# Shaping a minibinder for a TerB family protein

The binder covers a stretch of helices and loops on its target, a TerB family tellurite resistance protein from Burkholderiaceae. This surface runs from a cluster of leucines, along a helix bearing glutamine, tyrosine, glutamate and threonine, to a loop with a tryptophan.

Target sequence: MRHYHCNSPEAAGRILAACLLSDGHLGLTELEALDRCGMERRLSLNRSRLLSIVQTLYEDLTRCGYLSWSDVCQVDPATLACLAADVHDRQLRRDIIDLCNEAVMADHSYCDREADFLRLLRDAWQLPAQ

Starting minibinder, 67 residues: PSEEEVREAHRVYFSAKIALLMNGIEPESMYARLAPDGRFRIIINDRISLTLDEARELIRRLRARAQ

This is the structural model for those sequences.
């Protein structure tokens, strides 16, 4: 797994990327929702940089034995905990949660895997349930 | 096919998907399959069939346009 500096745009972007891969639909609808929710301002990331982070995470997960022939690449709880540990700033944590929620709700097709991802992330950061 | 060949096909497939999204393009369907000749193909909208080399060229062109 690549190392990013704590609280960096890339560390935050990687958590959002993990959310998008967890059986969420990565498409234009989700990307537009993230833009409307202020992703660039809140995370200091533009769309192109986020997509690069998604690709890098996908490649890292497939190299580490998370093989899949689909777009779905669900991280396990231990991996999610490692990703979450790189973000300590409380406002950044809330921004990530807000953006994840907007992306998973973008097409009104919310699944159990996305719900489990968000629950584990909120638990790791001791944030209130939605 | 070897594990390395499968992994490379995955990488090319996903890289193509991402490059299309960078250009504002979302196909209705997209997947990789192993053709009867033993080579991987990237299938887009059930109509376009690309070899891995053709997909790599598409990625190169899409990345250049996104700049």
């Amino acid at each position: 797994m690549r190392h990013y500096h704590c609280n960096s745009p890339e560390a935050a972007g990687r958590i959002l990327a993990a959310c998008l891969l967890s059986d969420g639909h990565l498409g234009l609808t989700e990307l537009e929702a993230l833009d409307r929710c202020g992703m660039e301002r809140r995370l200091s990331l533009n769309r192109s940089r986020l997509l690069s982070i998604v690709q890098t995470l996908y490649e890292d997960l497939t190299r580490c034995g998370y093989l899949s022939w689909s777009d779905v690449c669900q991280v396990d709880p231990a991996t999610l905990a490692c990703l979450a540990a790189d973000v300590h700033d409380r406002q950044l944590r809330r921004d990530i949660i807000d953006l994840c929620n907007e992306a998973v709700m973008a097409d009104h097709s919310y699944c159990d895997r996305e719900a489990d991802f968000l629950r584990l992330l909120r638990d790791a950061w001791q944030l209130p349930a939605q | 096919p070897s594990e390395e060949e499968v992994r490379e096909a995955h990488r090319v497939y996903f890289s193509a998907k991402i490059a299309l999204l960078m250009n504002g393009i979302e196909p209705e369907s997209m997947y990789a399959r192993l053709a009867p000749d033993g080579r991987f193909r990237i299938i887009i909208n059930d109509r376009i069939s690309l070899t891995l080399d053709e997909a790599r060229e598409l990625i190169r062109r899409l990345r250049a346009r996104a700049q």

All structures and binding outcomes here come from computation rather than measurement. Each variant is made from, and compared with, the working design, meaning the best one so far. Mutations are always in the binder.

## Variant 1: Ala32→Gly

Problem: Ala32, in the binder's first strand, rests against target Trp69. What follows when Ala32→Gly removes its methyl group?

Solution: Predicted binding is about the same, and the starting design stays. Gly32 only grazes the tryptophan, so the methyl contact seems to matter little.

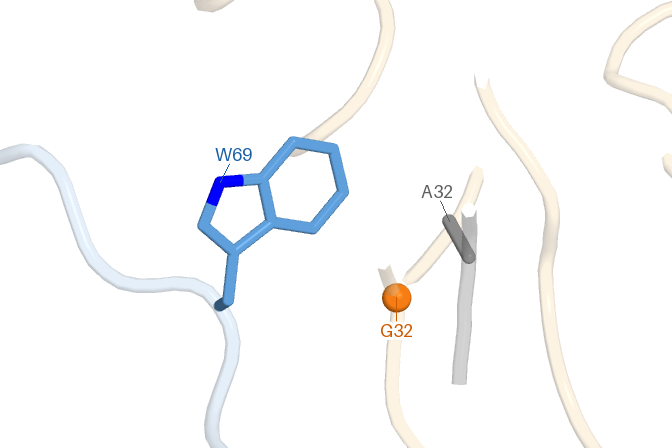
Ala32→Gly beside target Trp69, with the old side chain in gray, the new in orange and the target's residues in blue. The close-ups each come from a single predicted structure, whose polar contacts are dashed; the description keeps to bonds found in a majority of the models.

## Variant 2: Arg11→Leu

Problem: Arg11, in the binder's first helix, has no lasting contact with the target. How does Arg11→Leu fare?

Solution: It brings a large predicted gain and enters the working design. Leu11 settles against target Tyr58, Glu59 and Thr62. A compact hydrophobic side chain probably covers the ring and the nonpolar parts of its neighbors better than a flexible, charged arginine.

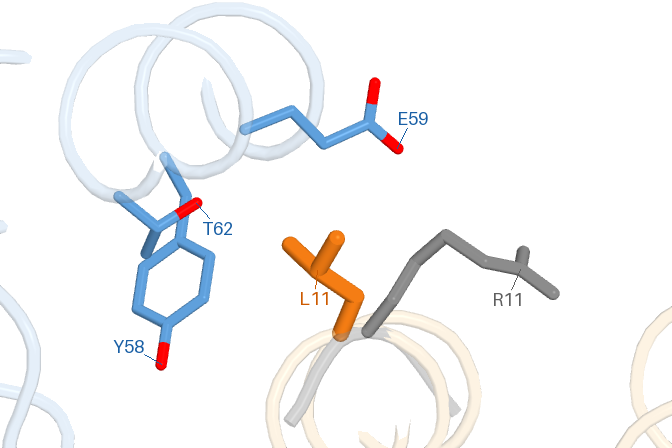
Arg11→Leu with target Tyr58, Glu59 and Thr62.

## Variant 3: Leu11→Gln

Problem: Binder Leu11 now lies against target Tyr58, Glu59 and Thr62, all of which carry polar groups. What does Leu11→Gln do?

Solution: The mutation is expected to reduce affinity, so leucine stays. Gln11 forms a hydrogen bond to target Thr62 but gives up the packing, suggesting that nonpolar coverage is worth more here.

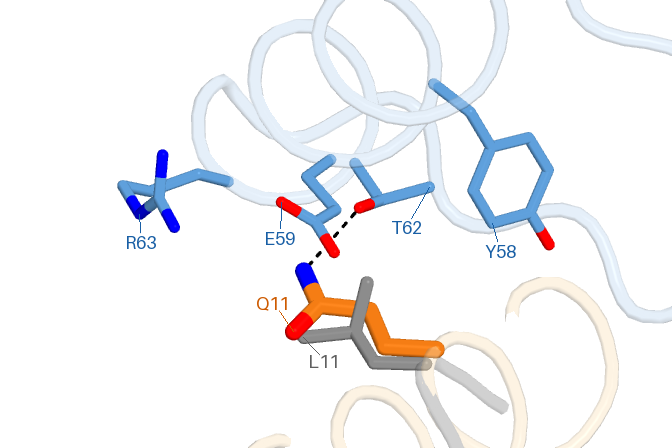
Leu11→Gln with target Tyr58, Glu59, Thr62 and Arg63.

## Variant 4: Met30→Ile and Ala32→Pro

Problem: In the binder's first strand, Met30 makes no regular target contact, while Ala32 meets target Trp69. What comes of Met30→Ile with Ala32→Pro?

Solution: This is a better predicted binder, and both mutations are carried forward. Neither new residue holds a contact with the target, and binder Lys17 loses its salt bridge to target Asp71, so the contacts do not explain the result. The more constrained residues may steady the fold, but neither can be credited alone.

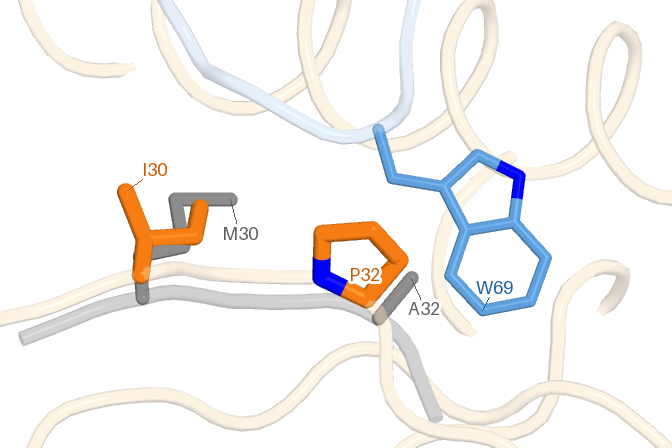
Ala32→Pro and Met30→Ile, shown with target Trp69.

## Variant 5: Ser15→Thr and Leu21→Phe

Problem: In the first helix, binder Ser15 hydrogen-bonds to target Gln55, and binder Leu21 nestles among target Leu26, Gly27, Leu28, Leu31 and Leu51. How do Ser15→Thr and Leu21→Phe change binding?

Solution: The predicted loss is large, and the pair is dropped. Thr15 keeps the hydrogen bond and presses against target Gln55, which loses its contacts with binder Ile18 and Arg63. Phe21 misses target Leu31. Added bulk at either position could be disturbing the fit.

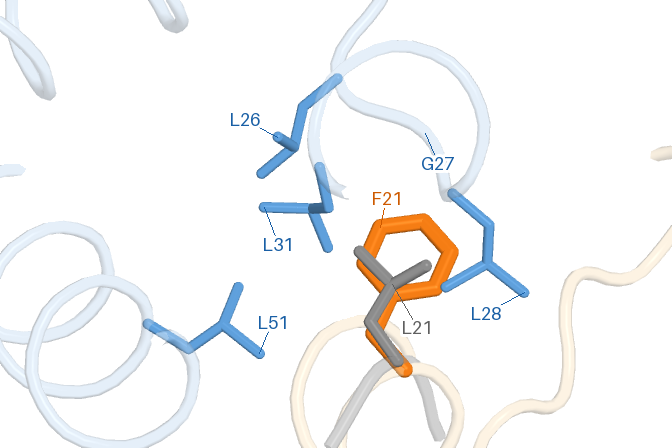
Leu21→Phe among target Leu26, Gly27, Leu28, Leu31 and Leu51.

## Variant 6: His10→Phe and Leu21→Tyr

Problem: Binder His10, in the first helix, leans on target Trp69, while binder Leu21 occupies the leucine cluster. What is the effect of His10→Phe with Leu21→Tyr?

Solution: Together they make a poorer predicted binder, and neither is kept. Phe10 touches target Trp69 and Ser70. Tyr21 hydrogen-bonds to the backbone of target Leu26 but, like phenylalanine, loses target Leu31. A flat ring may suit the cluster poorly, though the change at position 10 could also contribute.

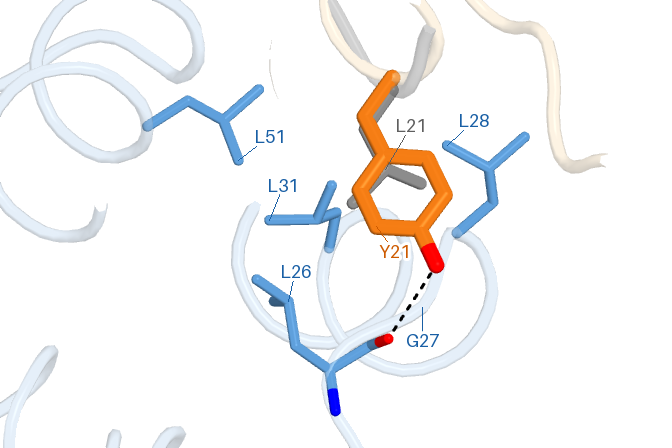
Leu21→Tyr among target Leu26, Gly27, Leu28, Leu31 and Leu51.

## Variant 7: Glu5→Ala

Problem: Glu5, early in the binder's first helix, has no consistent partner on the target. What happens with Glu5→Ala?

Solution: Predicted affinity hardly moves, and Glu5 stays. Alanine also makes no lasting contact, as fits a position outside the interface. Binder Val6 slips off target Trp69 at no evident cost.

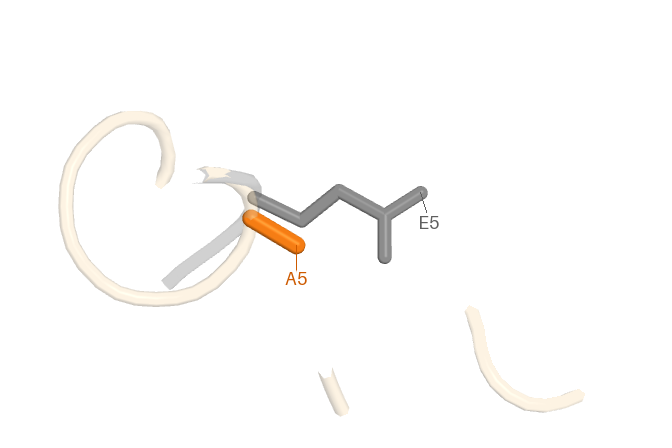
Glu5→Ala, with no target residue near enough to be drawn.

## Variant 8: Phe14→Leu and Glu26→Asn

Problem: Binder Phe14, midway along the first helix, contacts target Leu21, Val54, Gln55 and Tyr58. Binder Glu26, in a loop, lies against target Gly27 and Leu28 and hydrogen-bonds to the latter's backbone. How do Phe14→Leu and Glu26→Asn fare together?

Solution: They are expected to reduce affinity sharply and are set aside. Leu14 retains only target Leu21 and Tyr58, while Asn26 touches target Leu28 without the hydrogen bond. Thinner packing, a looser loop or both may be responsible.

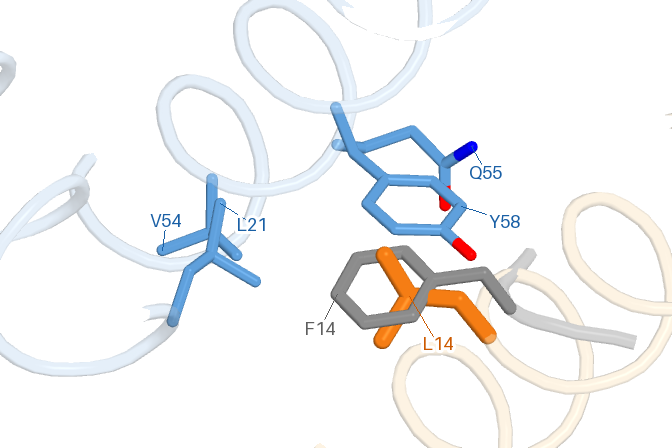
Phe14→Leu with target Leu21, Val54, Gln55 and Tyr58.

## Variant 9: Gly24→Ala

Problem: Binder Gly24, in a loop, just brushes target Leu28. What does adding a methyl group through Gly24→Ala do?

Solution: There is no clear predicted change, so the working design keeps glycine. Ala24 makes the same glancing contact, and its methyl apparently finds little to cover.

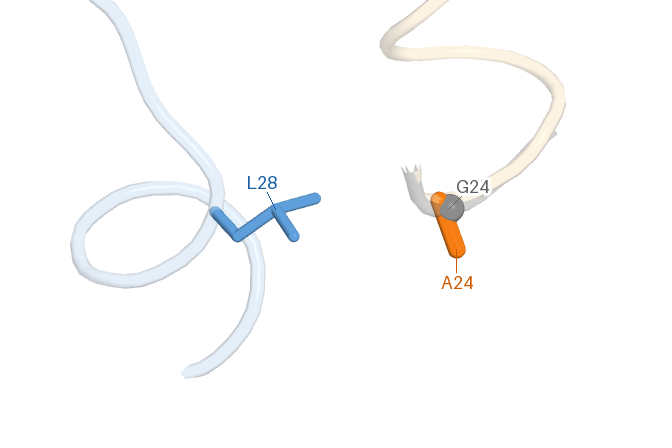
Gly24→Ala near target Leu28.

## Variant 10: Phe14→Trp

Problem: The ring of binder Phe14 sits against target Leu21, Val54, Gln55 and Tyr58. How does the site respond to the larger ring of Phe14→Trp?

Solution: The result is a predicted loss, and phenylalanine remains. Trp14 keeps target Leu21 and Tyr58 and reaches Cys73, but leaves Val54 and Gln55. Binder Leu11 also parts from target Thr62. The indole probably cannot sit against the target helix as the smaller ring does.

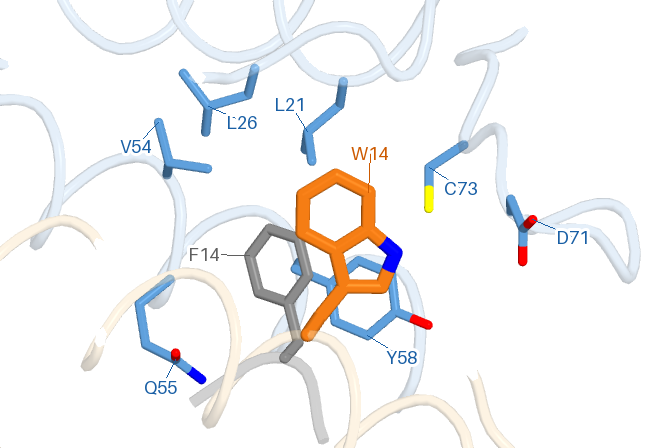
Phe14→Trp with target residues including Leu21, Val54, Gln55, Tyr58 and Cys73.

## Variant 11: Ser15→Ala

Problem: Binder Ser15 forms a hydrogen bond to target Gln55. What follows when Ser15→Ala removes its hydroxyl?

Solution: The mutation is expected to enhance affinity and joins the working design. Ala15 only skims target Gln55, so new contacts are not the explanation. Alanine favors a helix more than serine does, and the hydrogen bond may not have repaid the cost of taking a hydroxyl out of water.

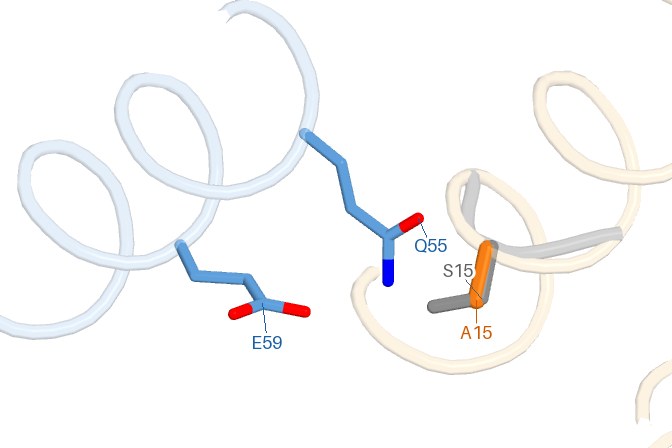
Ser15→Ala with target Gln55 and Glu59.

## Variant 12: Val6→Phe and Glu26→Trp

Problem: Binder Val6, in the first helix, touches target Trp69, and binder Glu26 meets target Gly27 and Leu28, with a hydrogen bond to the Leu28 backbone. What comes of Val6→Phe with Glu26→Trp?

Solution: This variant is a much poorer predicted binder and is not kept. Both rings touch the same partners as before, but the hydrogen bond disappears and binder Leu21 loses target Leu31. That suggests trouble around the loop, although Phe6 may share the blame.

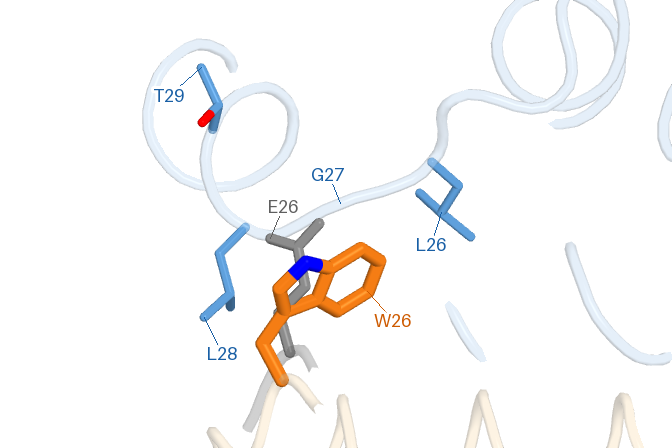
Glu26→Trp beside target Leu26, Gly27, Leu28 and Thr29.

## Variant 13: Phe14→Trp

Problem: With Ala15 now next to it, binder Phe14 still contacts target Leu21, Val54, Gln55 and Tyr58. How does Phe14→Trp fare in this setting?

Solution: Again there is a predicted loss, and Phe14 stays. Trp14 touches target Leu21, Tyr58 and this time Asp71, once more giving up Val54 and Gln55. The repeat strengthens the inference that the ring's shape is at fault.

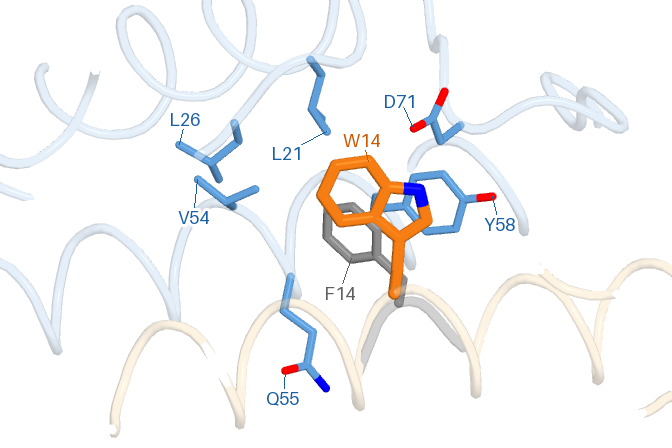
Phe14→Trp with target residues including Leu21, Val54, Gln55, Tyr58 and Asp71.

## Variant 14: Phe14→Val and Met22→His

Problem: Binder Phe14 spans target Leu21, Val54, Gln55 and Tyr58, while binder Met22, later in the same helix, covers target Leu51 and Ser52. What do Phe14→Val and Met22→His do?

Solution: A large predicted loss rules the pair out. Val14 reaches only target Tyr58, and His22 lies against target Ser48 and Leu51. Valine is probably too short to replace the ring, though the more polar histidine may add to the cost.

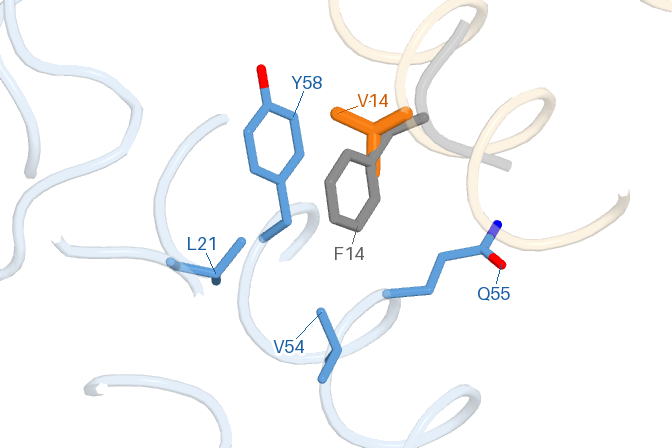
Phe14→Val with target Leu21, Val54, Gln55 and Tyr58.

## Variant 15: Leu21→Ile

Problem: Binder Leu21 fits among target Leu26, Gly27, Leu28, Leu31 and Leu51. What happens when Leu21→Ile moves the branch in its side chain?

Solution: Affinity is expected to fall, so leucine is retained. Ile21 holds only target Leu26 and Leu51, and binder Met22 loses target Ser52. As the isomers are alike in size and hydrophobicity, shape is the likely cause.

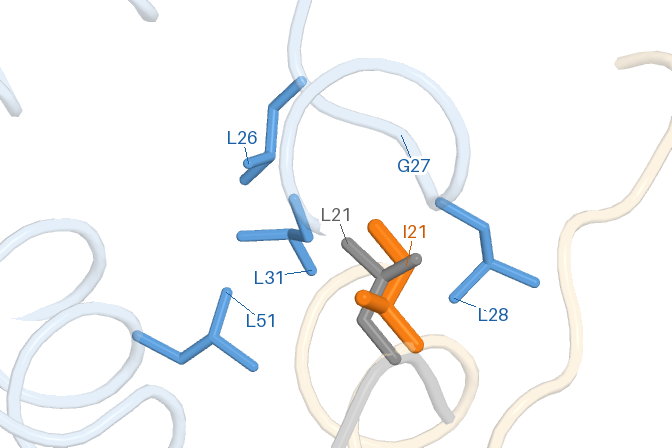
Leu21→Ile among target Leu26, Gly27, Leu28, Leu31 and Leu51.

## Variant 16: Tyr13→Lys

Problem: In the working design, Tyr13 of the first helix has only a light contact with target Tyr58. What is the effect of Tyr13→Lys?

Solution: Predicted binding stays level, and the mutation is not adopted. Lys13 forms a salt bridge with target Asp71. Competition from water and the cost of ordering a flexible lysine may cancel its benefit.

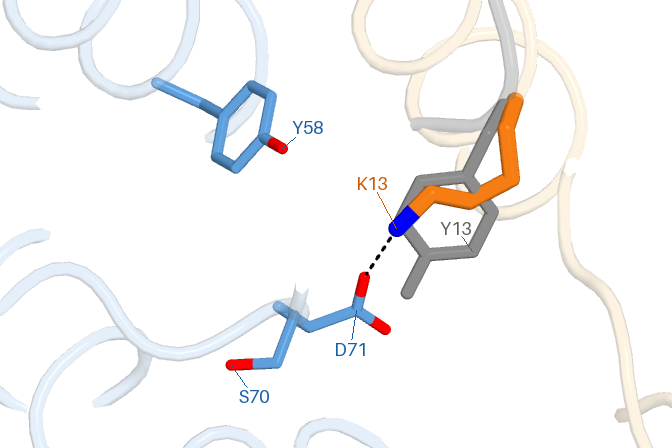
Tyr13→Lys with target Tyr58, Ser70 and Asp71.

## Variant 17: Val6→Ile and Ile18→Arg

Problem: Along the binder's first helix, Val6 meets target Trp69, and Ile18 rests on target Leu51 and Gln55. How does Val6→Ile with Ile18→Arg fare?

Solution: The pair is expected to reduce affinity greatly and is discarded. Ile6 shifts to target Leu67. Arg18 keeps the old partners, adds target Ser52 and hydrogen-bonds to Gln55, but binder Leu11 loses target Tyr58 and Thr62. Fitting in a long, charged side chain may displace the helix, though neither mutation is tested alone.

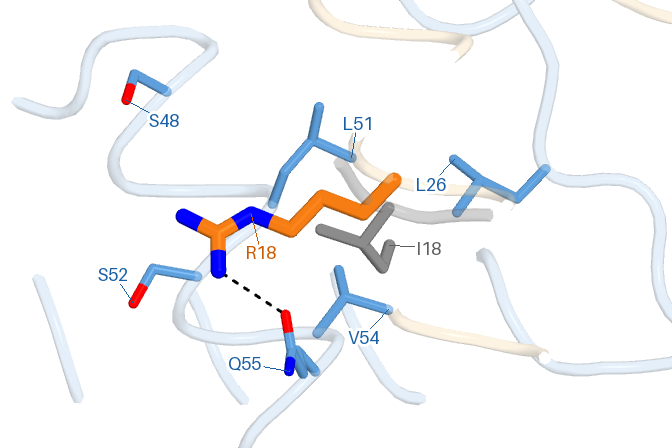
Ile18→Arg with target residues including Leu51, Ser52, Val54 and Gln55.

## Variant 18: Val6→Ala

Problem: Binder Val6 lies against target Trp69. What does shortening it through Val6→Ala do?

Solution: Predicted affinity is essentially unchanged, and valine stays. Ala6 scarcely reaches the tryptophan, so this contact appears to contribute little.

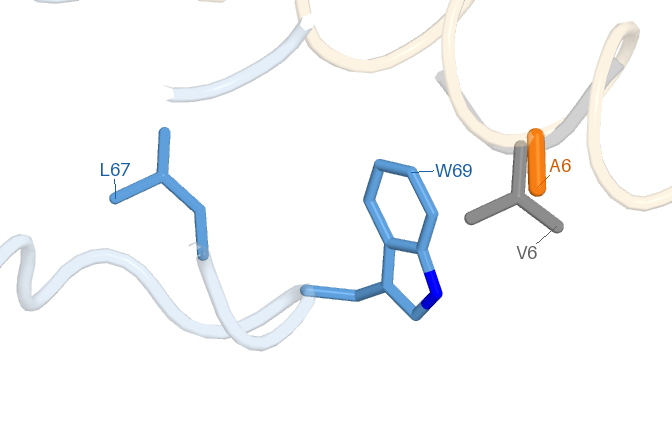
Val6→Ala near target Leu67 and Trp69.

## The final design

The best design overall is variant 11, which carries Arg11→Leu, Ser15→Ala, Met30→Ile and Ala32→Pro. It is a far better predicted binder than the start, and its interface is modelled with confidence.

Final sequence: PSEEEVREAHLVYFAAKIALLMNGIEPESIYPRLAPDGRFRIIINDRISLTLDEARELIRRLRARAQ

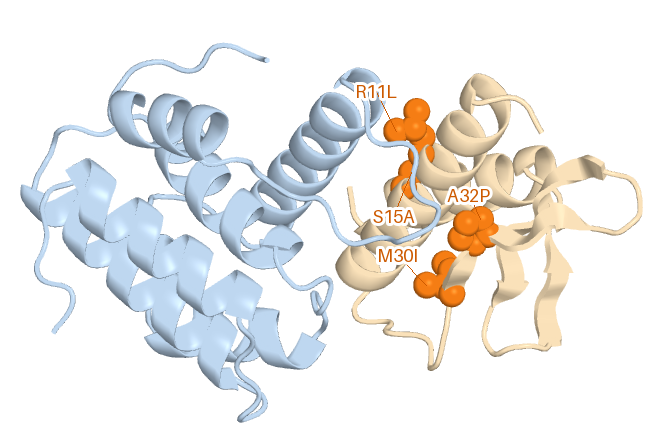
The final complex, with the target in pale blue, the binder in pale orange and the side chains that differ from the start as orange spheres.

## What this target wants from a binder

The predictions favor a helix with a closely fitted hydrophobic face. The clearest preferences are for binder Leu11 over target Tyr58, Glu59 and Thr62, binder Phe14 against target Leu21, Val54, Gln55 and Tyr58, and binder Leu21 in the leucine cluster, reaching target Leu31. Alanine is preferred to serine at binder position 15.

Evidence from paired mutations is less direct. It supports keeping binder Ile18 and Met22 over target Leu51, keeping binder Glu26 hydrogen-bonded to the backbone of target Leu28, and using Ile30 with Pro32 in the binder's strand.

The predictions argue against arginine or glutamine at binder position 11, tryptophan at 14 and isoleucine at 21. Smaller side chains at 14, aromatic rings at 21, arginine at 18 and asparagine or tryptophan at 26 are also suspect, though seen only in pairs. Alanine at 5, 6 or 24 and lysine at 13 make little difference. On this surface, an added hydrogen bond or salt bridge is expected to be worth less than a nonpolar side chain of matching shape.